Nanobody variants against the quinol monooxygenase YgiN

The starting design is a 126-residue nanobody that rests two loops, CDR2 and CDR3, against helices and strands of the quinol monooxygenase YgiN from Lachnospiraceae.

Target sequence: MLKVVAKLTVKKDKIEEFKKTAEELIKKSNAEEQNIFYTLNQSVEDEQKFAFIECWKDSDALKAHEASEHFTKIFPMLGELAEISAPVELYNEVEY

Starting nanobody: QVQLVESGGGLVQPGGSLRLSCAASGFSTSFDYFKTMGWFRQAPGQGLEAVAAIDSHGSMTYYADSVKGRFTISRDNSKNTLYLQMNSLRAEDTAVYYCAADLNPYFRSDDDFTYWGQGTLVTVSS

Computed backbone of the complex, before any changes:
Amino acid sequence: MLKVVAKLTVKKDKIEEFKKTAEELIKKSNAEEQNIFYTLNQSVEDEQKFAFIECWKDSDALKAHEASEHFTKIFPMLGELAEISAPVELYNEVEY
Amino acid sequence: QVQLVESGGGLVQPGGSLRLSCAASGFSTSFDYFKTMGWFRQAPGQGLEAVAAIDSHGSMTYYADSVKGRFTISRDNSKNTLYLQMNSLRAEDTAVYYCAADLNPYFRSDDDFTYWGQGTLVTVSS
Repeated sequence: MLKVVAKLTVKKDKIEEFKKTAEELIKKSNAEEQNIFYTLNQSVEDEQKFAFIECWKDSDALKAHEASEHFTKIFPMLGELAEISAPVELYNEVEY
Repeated sequence: QVQLVESGGGLVQPGGSLRLSCAASGFSTSFDYFKTMGWFRQAPGQGLEAVAAIDSHGSMTYYADSVKGRFTISRDNSKNTLYLQMNSLRAEDTAVYYCAADLNPYFRSDDDFTYWGQGTLVTVSS
């Protein structure tokens, strides 16, 4: 299981537009066969700070997502409303 | 083979400005295949630092906290050129600056970038 954390800072006056624009990306990404979950999360400390927290079966699943129509269409639209706060982080799940 | 070539480095006084350019050559396909491009820098005796990154459409950006508000990344896909506008330069901005490009749309770590330039030296000194 591959976990993705992608942090963004959303422009102060664009928060509601950002949430609305991301809706299709969330729905279609969760519908991908190899997706485990795909969520958008807002910081409790700073209303402008958001994170996509995602789980994929493997790196091939993530590559397919990055090539998908919903990602390639919507990711640039989010760039008009937000900027990346940190390099995207990838984690392998530790099994217990 | 793809080559990335940086230009625009040099000596500048504190508070000054420079504009770095990165051109692709030997490339048979559109610049649009570079889904992520970025600028990295390395000061003497320091590790490599991600300075800024930009997606293929030019809308999704990343800036290191140390350069926010002073540096602006941009790309012109029709000219196959990446830019870094550096304003309000400080002595701590002194480094070799590298252009980098990758086929993945997410900006990750520097280990994920496939194509690298040779670097251009920026010196900020009185």

Numbering runs sequentially along each chain. In CDR2, His57, Ser59, Met60 and Tyr62 lie along the target's stretch from Phe75 to Pro87, while Thr61 pairs backbones with target Ile84. In CDR3, Pro105 and Tyr106 meet target Glu66 and Phe71, Phe107 pairs backbones with target Val88, and Arg108 forms a salt bridge with target Glu66. All structures and binding effects here are computed and would need experiments to confirm them.

Each variant is built on and compared with the template, the best design so far.

Does the M60I variant hold on to the target more tightly?

Result: Seemingly not; its predicted grip loosens sharply. Binder Met60 nestles among target Leu8, Phe75, Leu78, Gly79, Glu83 and Ile84, whereas the isoleucine variant cannot be placed reliably. This largely hydrophobic pocket probably suits a long, flexible side chain better than a short, branched one.

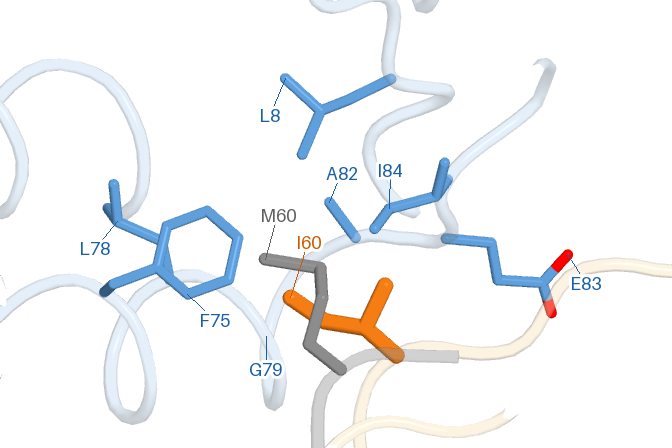
M60I near target Leu8, Phe75, Leu78 and Ile84, with the old side chain gray, the new one orange and target residues blue. The close-ups each come from a single predicted structure, whose polar contacts are dashed; a bond that most other predictions lack is treated as absent in the text.

Would the S59G variant hurt the binder's grip on the target?

Result: Yes, it is predicted to weaken binding greatly. Binder Ser59 hydrogen-bonds to the backbone of target Pro76 and touches Gly79. With glycine, no dependable binding arrangement emerges, perhaps because the hydroxyl is gone and the loop is more flexible.

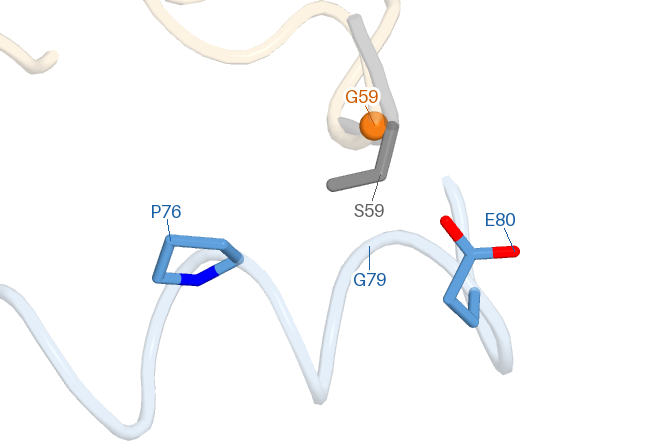
S59G beside target Pro76, Gly79 and Glu80.

What does F107H do to the strength of the complex?

Result: It weakens the modelled complex severely. Besides its backbone bond, binder Phe107 rests against target Pro87. Histidine leaves the nanobody's position uncertain, suggesting that a smaller, more polar ring is a poor match for this nonpolar patch.

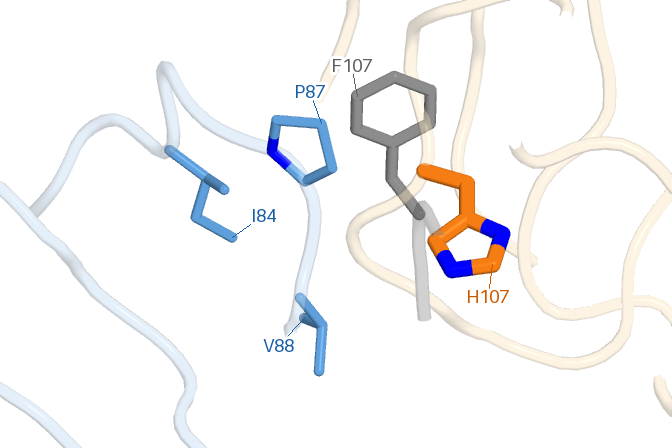
F107H beside target Ile84, Pro87 and Val88.

Does the P105S variant grip the target more firmly?

Result: Seemingly yes; predicted binding improves, and this variant becomes the template. Binder Pro105 lies against target Glu66 and Phe71, while serine only grazes Glu66. Binder Phe107 trades target Pro87 for Phe75 and Ile84, and binder Tyr106 loses its hydrogen bond to target Glu54 and its contact with Val88. The contacts alone do not explain the gain, though removing proline's rigid ring may let the loop settle more comfortably.

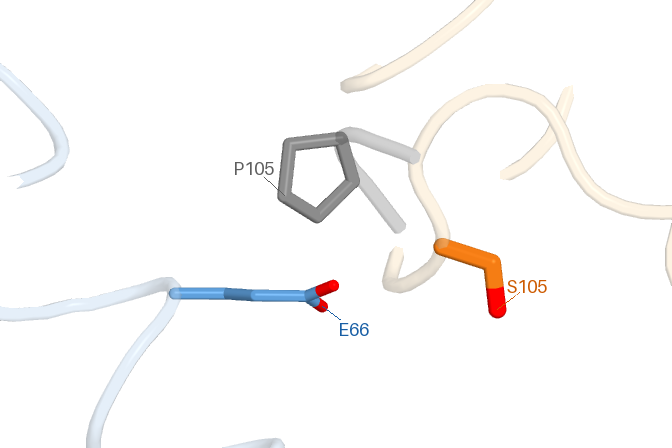
P105S near target Glu66, with the old binder laid onto the new pose.

Would Y106M loosen the binder's hold?

Result: Yes, weaker binding is expected. In this template, binder Tyr106 touches target Glu66, Phe71 and Phe75. Methionine keeps both phenylalanines and reaches Val88 but loses Glu66, while binder Phe107 slips back from target Phe75 and Ile84 to Pro87. A slender chain may fill this space less well than a broad ring.

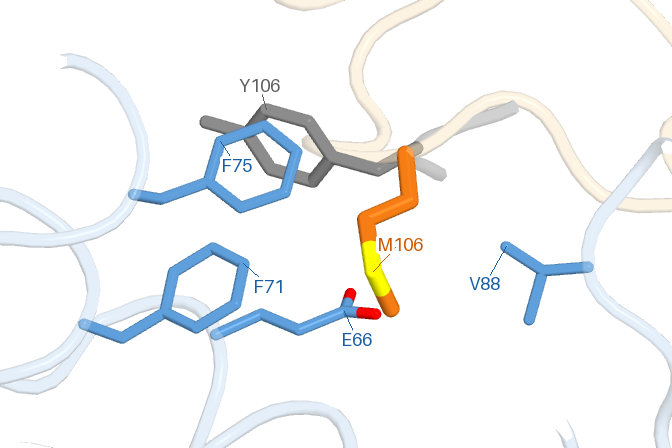
Y106M among target Glu66, Phe71, Phe75 and Val88.

What does H57S do to the strength of the complex?

Result: It is predicted to strengthen it, and H57S joins P105S in the template. Histidine and serine at this CDR2 position both lean on target Pro76, so the contacts offer no clear reason. The smaller residue may simply fit more easily beside the helix.

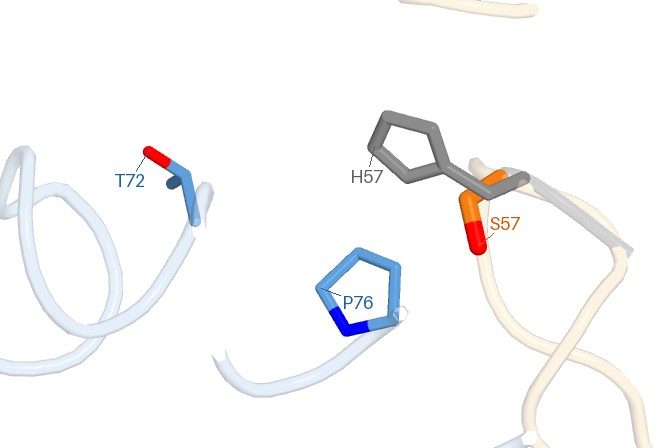
H57S beside target Thr72 and Pro76.

Does the N104S variant hold on more tightly?

Result: Seemingly yes; computed binding improves, and N104S is carried forward too. In CDR3, Asn104 only brushes target Glu66, whereas serine hydrogen-bonds to it. Binder Ser105 gains a backbone hydrogen bond to the same glutamate and a contact with target Phe71, and binder Tyr106 reaches target Val4. These additions appear to outweigh some lost packing against target Phe75 and Pro76.

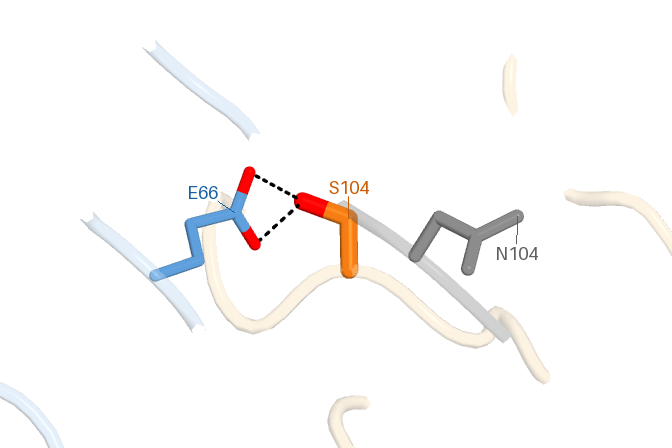
N104S beside target Glu66.

Would the Y62N variant hurt the binder's grip?

Result: Yes, predicted binding falls steeply. Tyr62 in CDR2 spreads across target Ile84, Ser85, Ala86 and Pro87, and the asparagine variant finds no convincing fit. A short polar amide probably cannot cover the surface that the ring does.

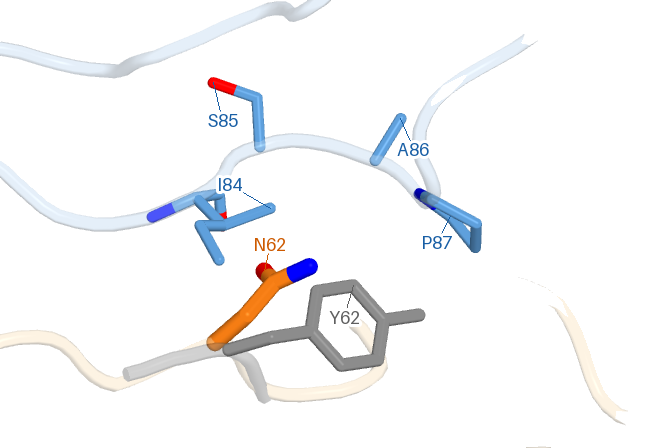
Y62N near target Ile84 through Pro87, with the variant laid onto the earlier design's pose.

How does F107L affect the strength of the complex?

Result: The complex is expected to be far weaker. Binder Phe107 now lies against target Ile84 and Pro87 and keeps its backbone bond to Val88. With leucine, the binding mode is uncertain. Since histidine also fares badly, the site seems to favor a side chain that is both aromatic and nonpolar.

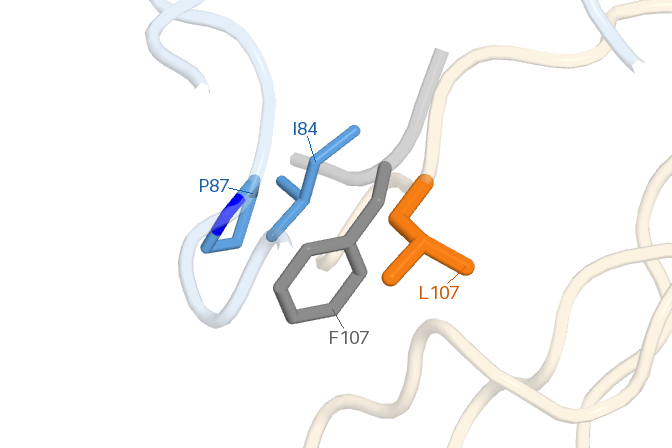
F107L beside target Ile84 and Pro87.

Does the R108I variant cling to the target more tightly?

Result: Seemingly not; its predicted grip is much looser, and it cannot be positioned with confidence. In this template, binder Arg108 lies against target Leu90 without its original salt bridge. That contact hardly explains so large a loss, although isoleucine may lack the necessary reach.

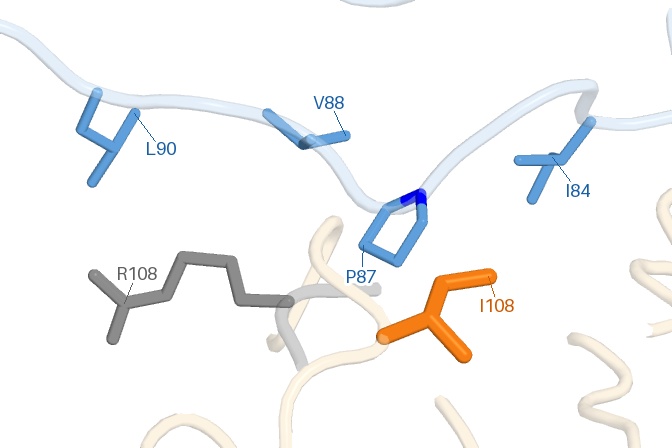
R108I near target Pro87, Val88 and Leu90, with the variant laid onto the earlier design's pose.

Would S104I weaken the binder's hold?

Result: Yes, the computed loss is large. Binder Ser104 hydrogen-bonds to target Glu66, while isoleucine, having no hydroxyl, touches target Lys63 instead. Binder Ser105 also loses its bond to Glu66, and binder Tyr106 loses its contact with target Val4 and its bond to His65. Binder Arg108 regains its salt bridge and some packing returns elsewhere, but apparently too little to replace the hydrogen bonds.

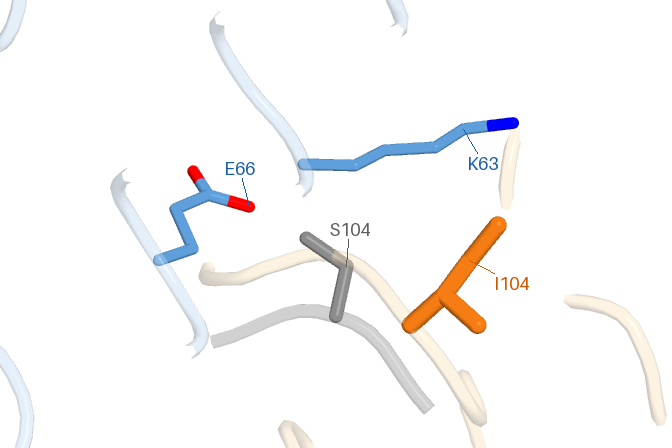
S104I beside target Lys63 and Glu66.

What does Y106H do to the strength of the complex?

Result: It is predicted to weaken it greatly. Binder Tyr106 now sits among target Val4, Leu62, His65, Glu66, Phe71 and Val88, hydrogen-bonding to Glu54 and His65. The histidine variant has no trustworthy placement. Its shorter ring probably cannot both fill the pocket and reach those polar partners.

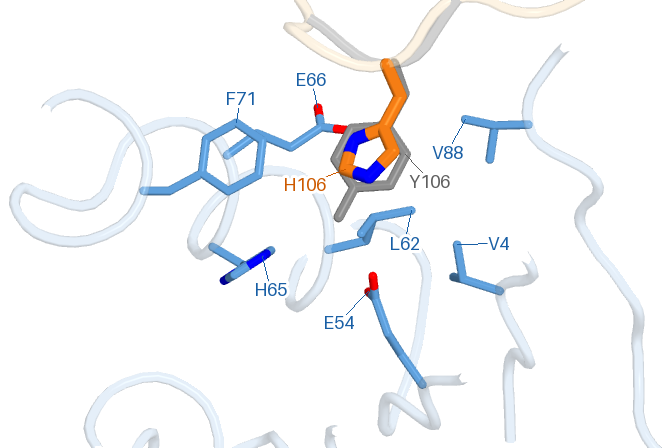
Y106H among target Val4, Glu54, His65 and Phe71.

Does the Y106I variant hold the target more tightly?

Result: Seemingly not; its modelled grip loosens. Of the tyrosine's target partners, isoleucine keeps only Glu66 and Val88, and the hydrogen bonds disappear. As with methionine, hydrophobic character alone appears insufficient here.

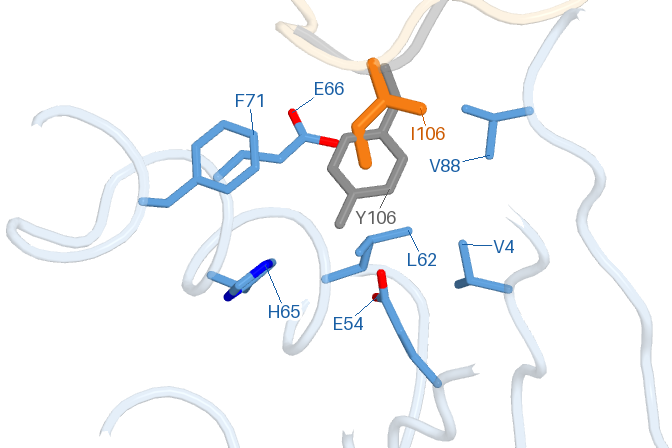
Y106I among target Glu54, His65, Glu66 and Val88.

Would the S105L variant hurt the binder's grip?

Result: Yes, much weaker binding is expected. Like binder Ser105, leucine touches target Phe71 and Phe75, but the backbone hydrogen bond to Glu66 is lost, as is the bond from binder Tyr106 to target His65. Extra bulk may nudge the loop out of position, even though leucine suits aromatic neighbors chemically.

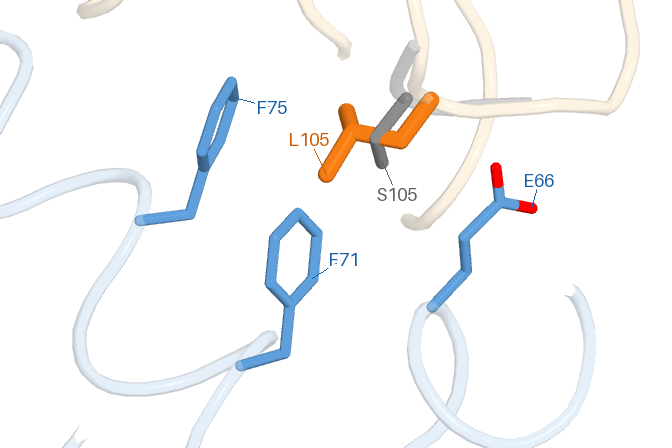
S105L beside target Glu66, Phe71 and Phe75.

How does R108E change the strength of the complex?

Result: It sharply lowers the predicted strength. Binder Arg108 rests on target Leu90, while glutamate yields no reliable bound arrangement. A negative charge may be unwelcome near target glutamates such as Glu66, but neutral isoleucine also fares badly, so losing arginine's length or positive charge could matter as much.

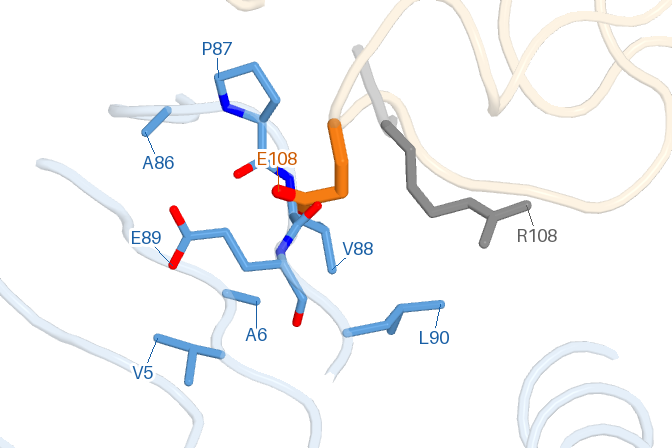
R108E near target Val88, Glu89 and Leu90, with the variant laid onto the earlier design's pose.

Does S59G, made on the present template, give a tighter hold?

Result: Seemingly not; the predicted grip loosens, though less drastically than when this mutation is made in the starting design. Binder Ser59 bonds to the backbone of target Pro76 and touches Gly79 and Glu80. Glycine loses the bond and scarcely reaches the other two, which again points to a role for the hydroxyl.

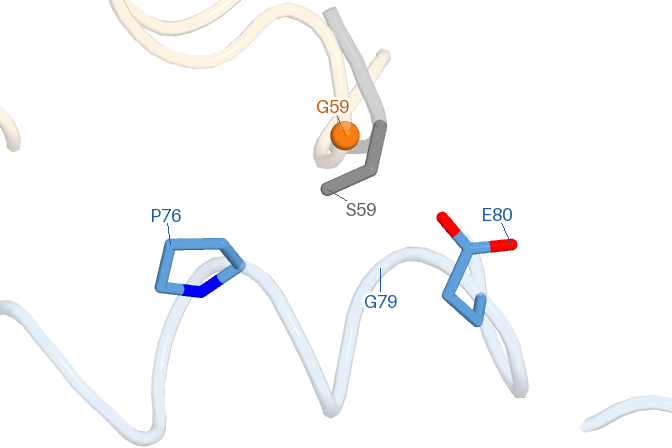
S59G near target Pro76, Gly79 and Glu80.

Would M60L hurt the binder's grip on the target?

Result: Yes, computed binding drops markedly. Leucine keeps methionine's contacts with target Phe75, Gly79, Glu83 and Ile84 but misses Leu8 and Leu78. A salt bridge from the binder's framework Lys68 to target Glu83 also disappears, while binder Arg108 picks up target Val88. Together with M60I, this suggests that the pocket rewards methionine's unbranched reach.

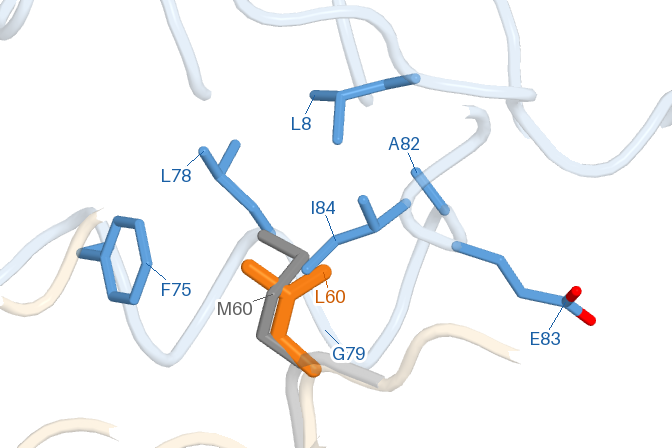
M60L among target Leu8, Phe75, Leu78 and Glu83.

What does Y106G do to the strength of the complex?

Result: It weakens the modelled complex severely and leaves its geometry in doubt. Glycine removes the ring that sits among target Val4, Leu62, Phe71 and Val88, along with any side chain able to bond to Glu54 and His65. The pocket is presumably left unfilled.

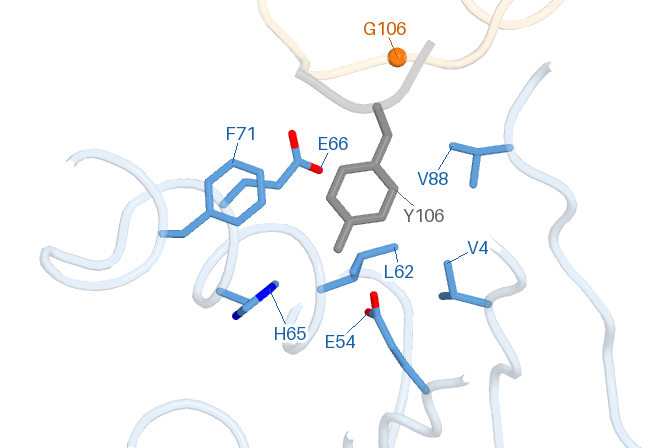
Y106G near target Glu54, His65 and Phe71, with the variant laid onto the earlier design's pose.

Does the S59T variant hold on to the target more tightly?

Result: Seemingly not; its predicted grip stays similar, and the template keeps serine. Threonine preserves the hydrogen bond to the backbone of target Pro76 and the contacts with Gly79 and Glu80. The shared hydroxyl appears to be what counts, with the extra methyl group making little difference.

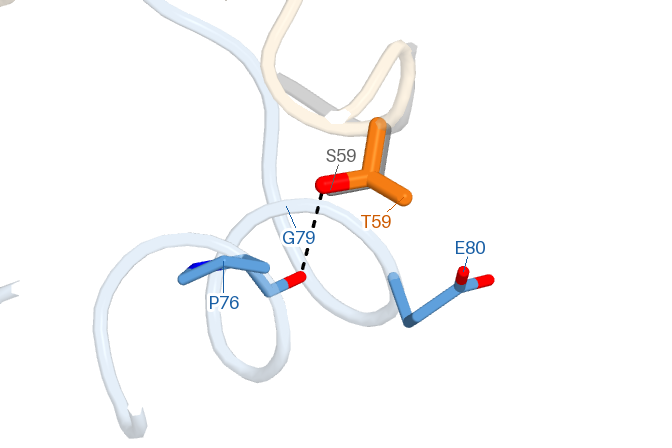
S59T beside target Pro76, Gly79 and Glu80.

The best design overall carries H57S, N104S and P105S. It is predicted to bind far better than the starting design, and its interface is modelled with confidence.

Final nanobody: QVQLVESGGGLVQPGGSLRLSCAASGFSTSFDYFKTMGWFRQAPGQGLEAVAAIDSSGSMTYYADSVKGRFTISRDNSKNTLYLQMNSLRAEDTAVYYCAADLSSYFRSDDDFTYWGQGTLVTVSS

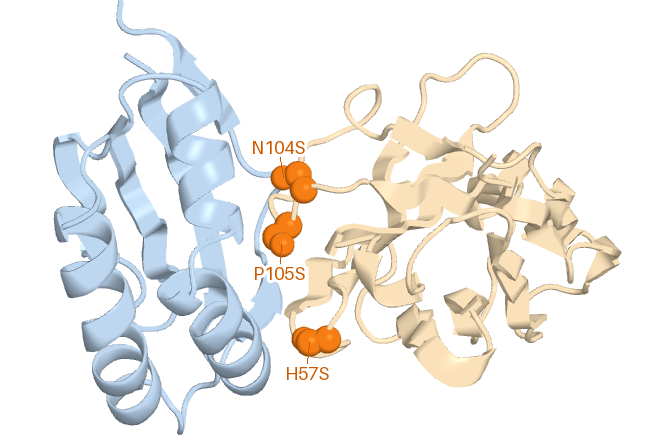
The whole final complex, with the target pale blue, the binder pale orange and side chains that differ from the start as orange spheres.

The predictions favor a binder that pairs backbones with two target strands, through Thr61 to target Ile84 and Phe107 to target Val88, and fills the neighboring surfaces with large side chains. On the binder, that means methionine at 60 to reach target Leu8 and Leu78, tyrosine at 62 to cover target Ile84 through Pro87, and phenylalanine at 107 beside the same patch. Tyrosine at 106 supplies both a ring for its pocket and hydrogen bonds to target Glu54 and His65. Arginine is preferred at 108, for less certain reasons.

Around these anchors, the predictions favor small residues bearing a hydroxyl: serine at binder positions 57, 104 and 105, the latter two engaging target Glu66, and serine or threonine at 59. They disfavor bulky hydrophobic residues at 104 and 105, glycine at 59, branched replacements at 60, smaller or nonaromatic substitutes for the rings at 62, 106 and 107, and isoleucine or glutamate at 108.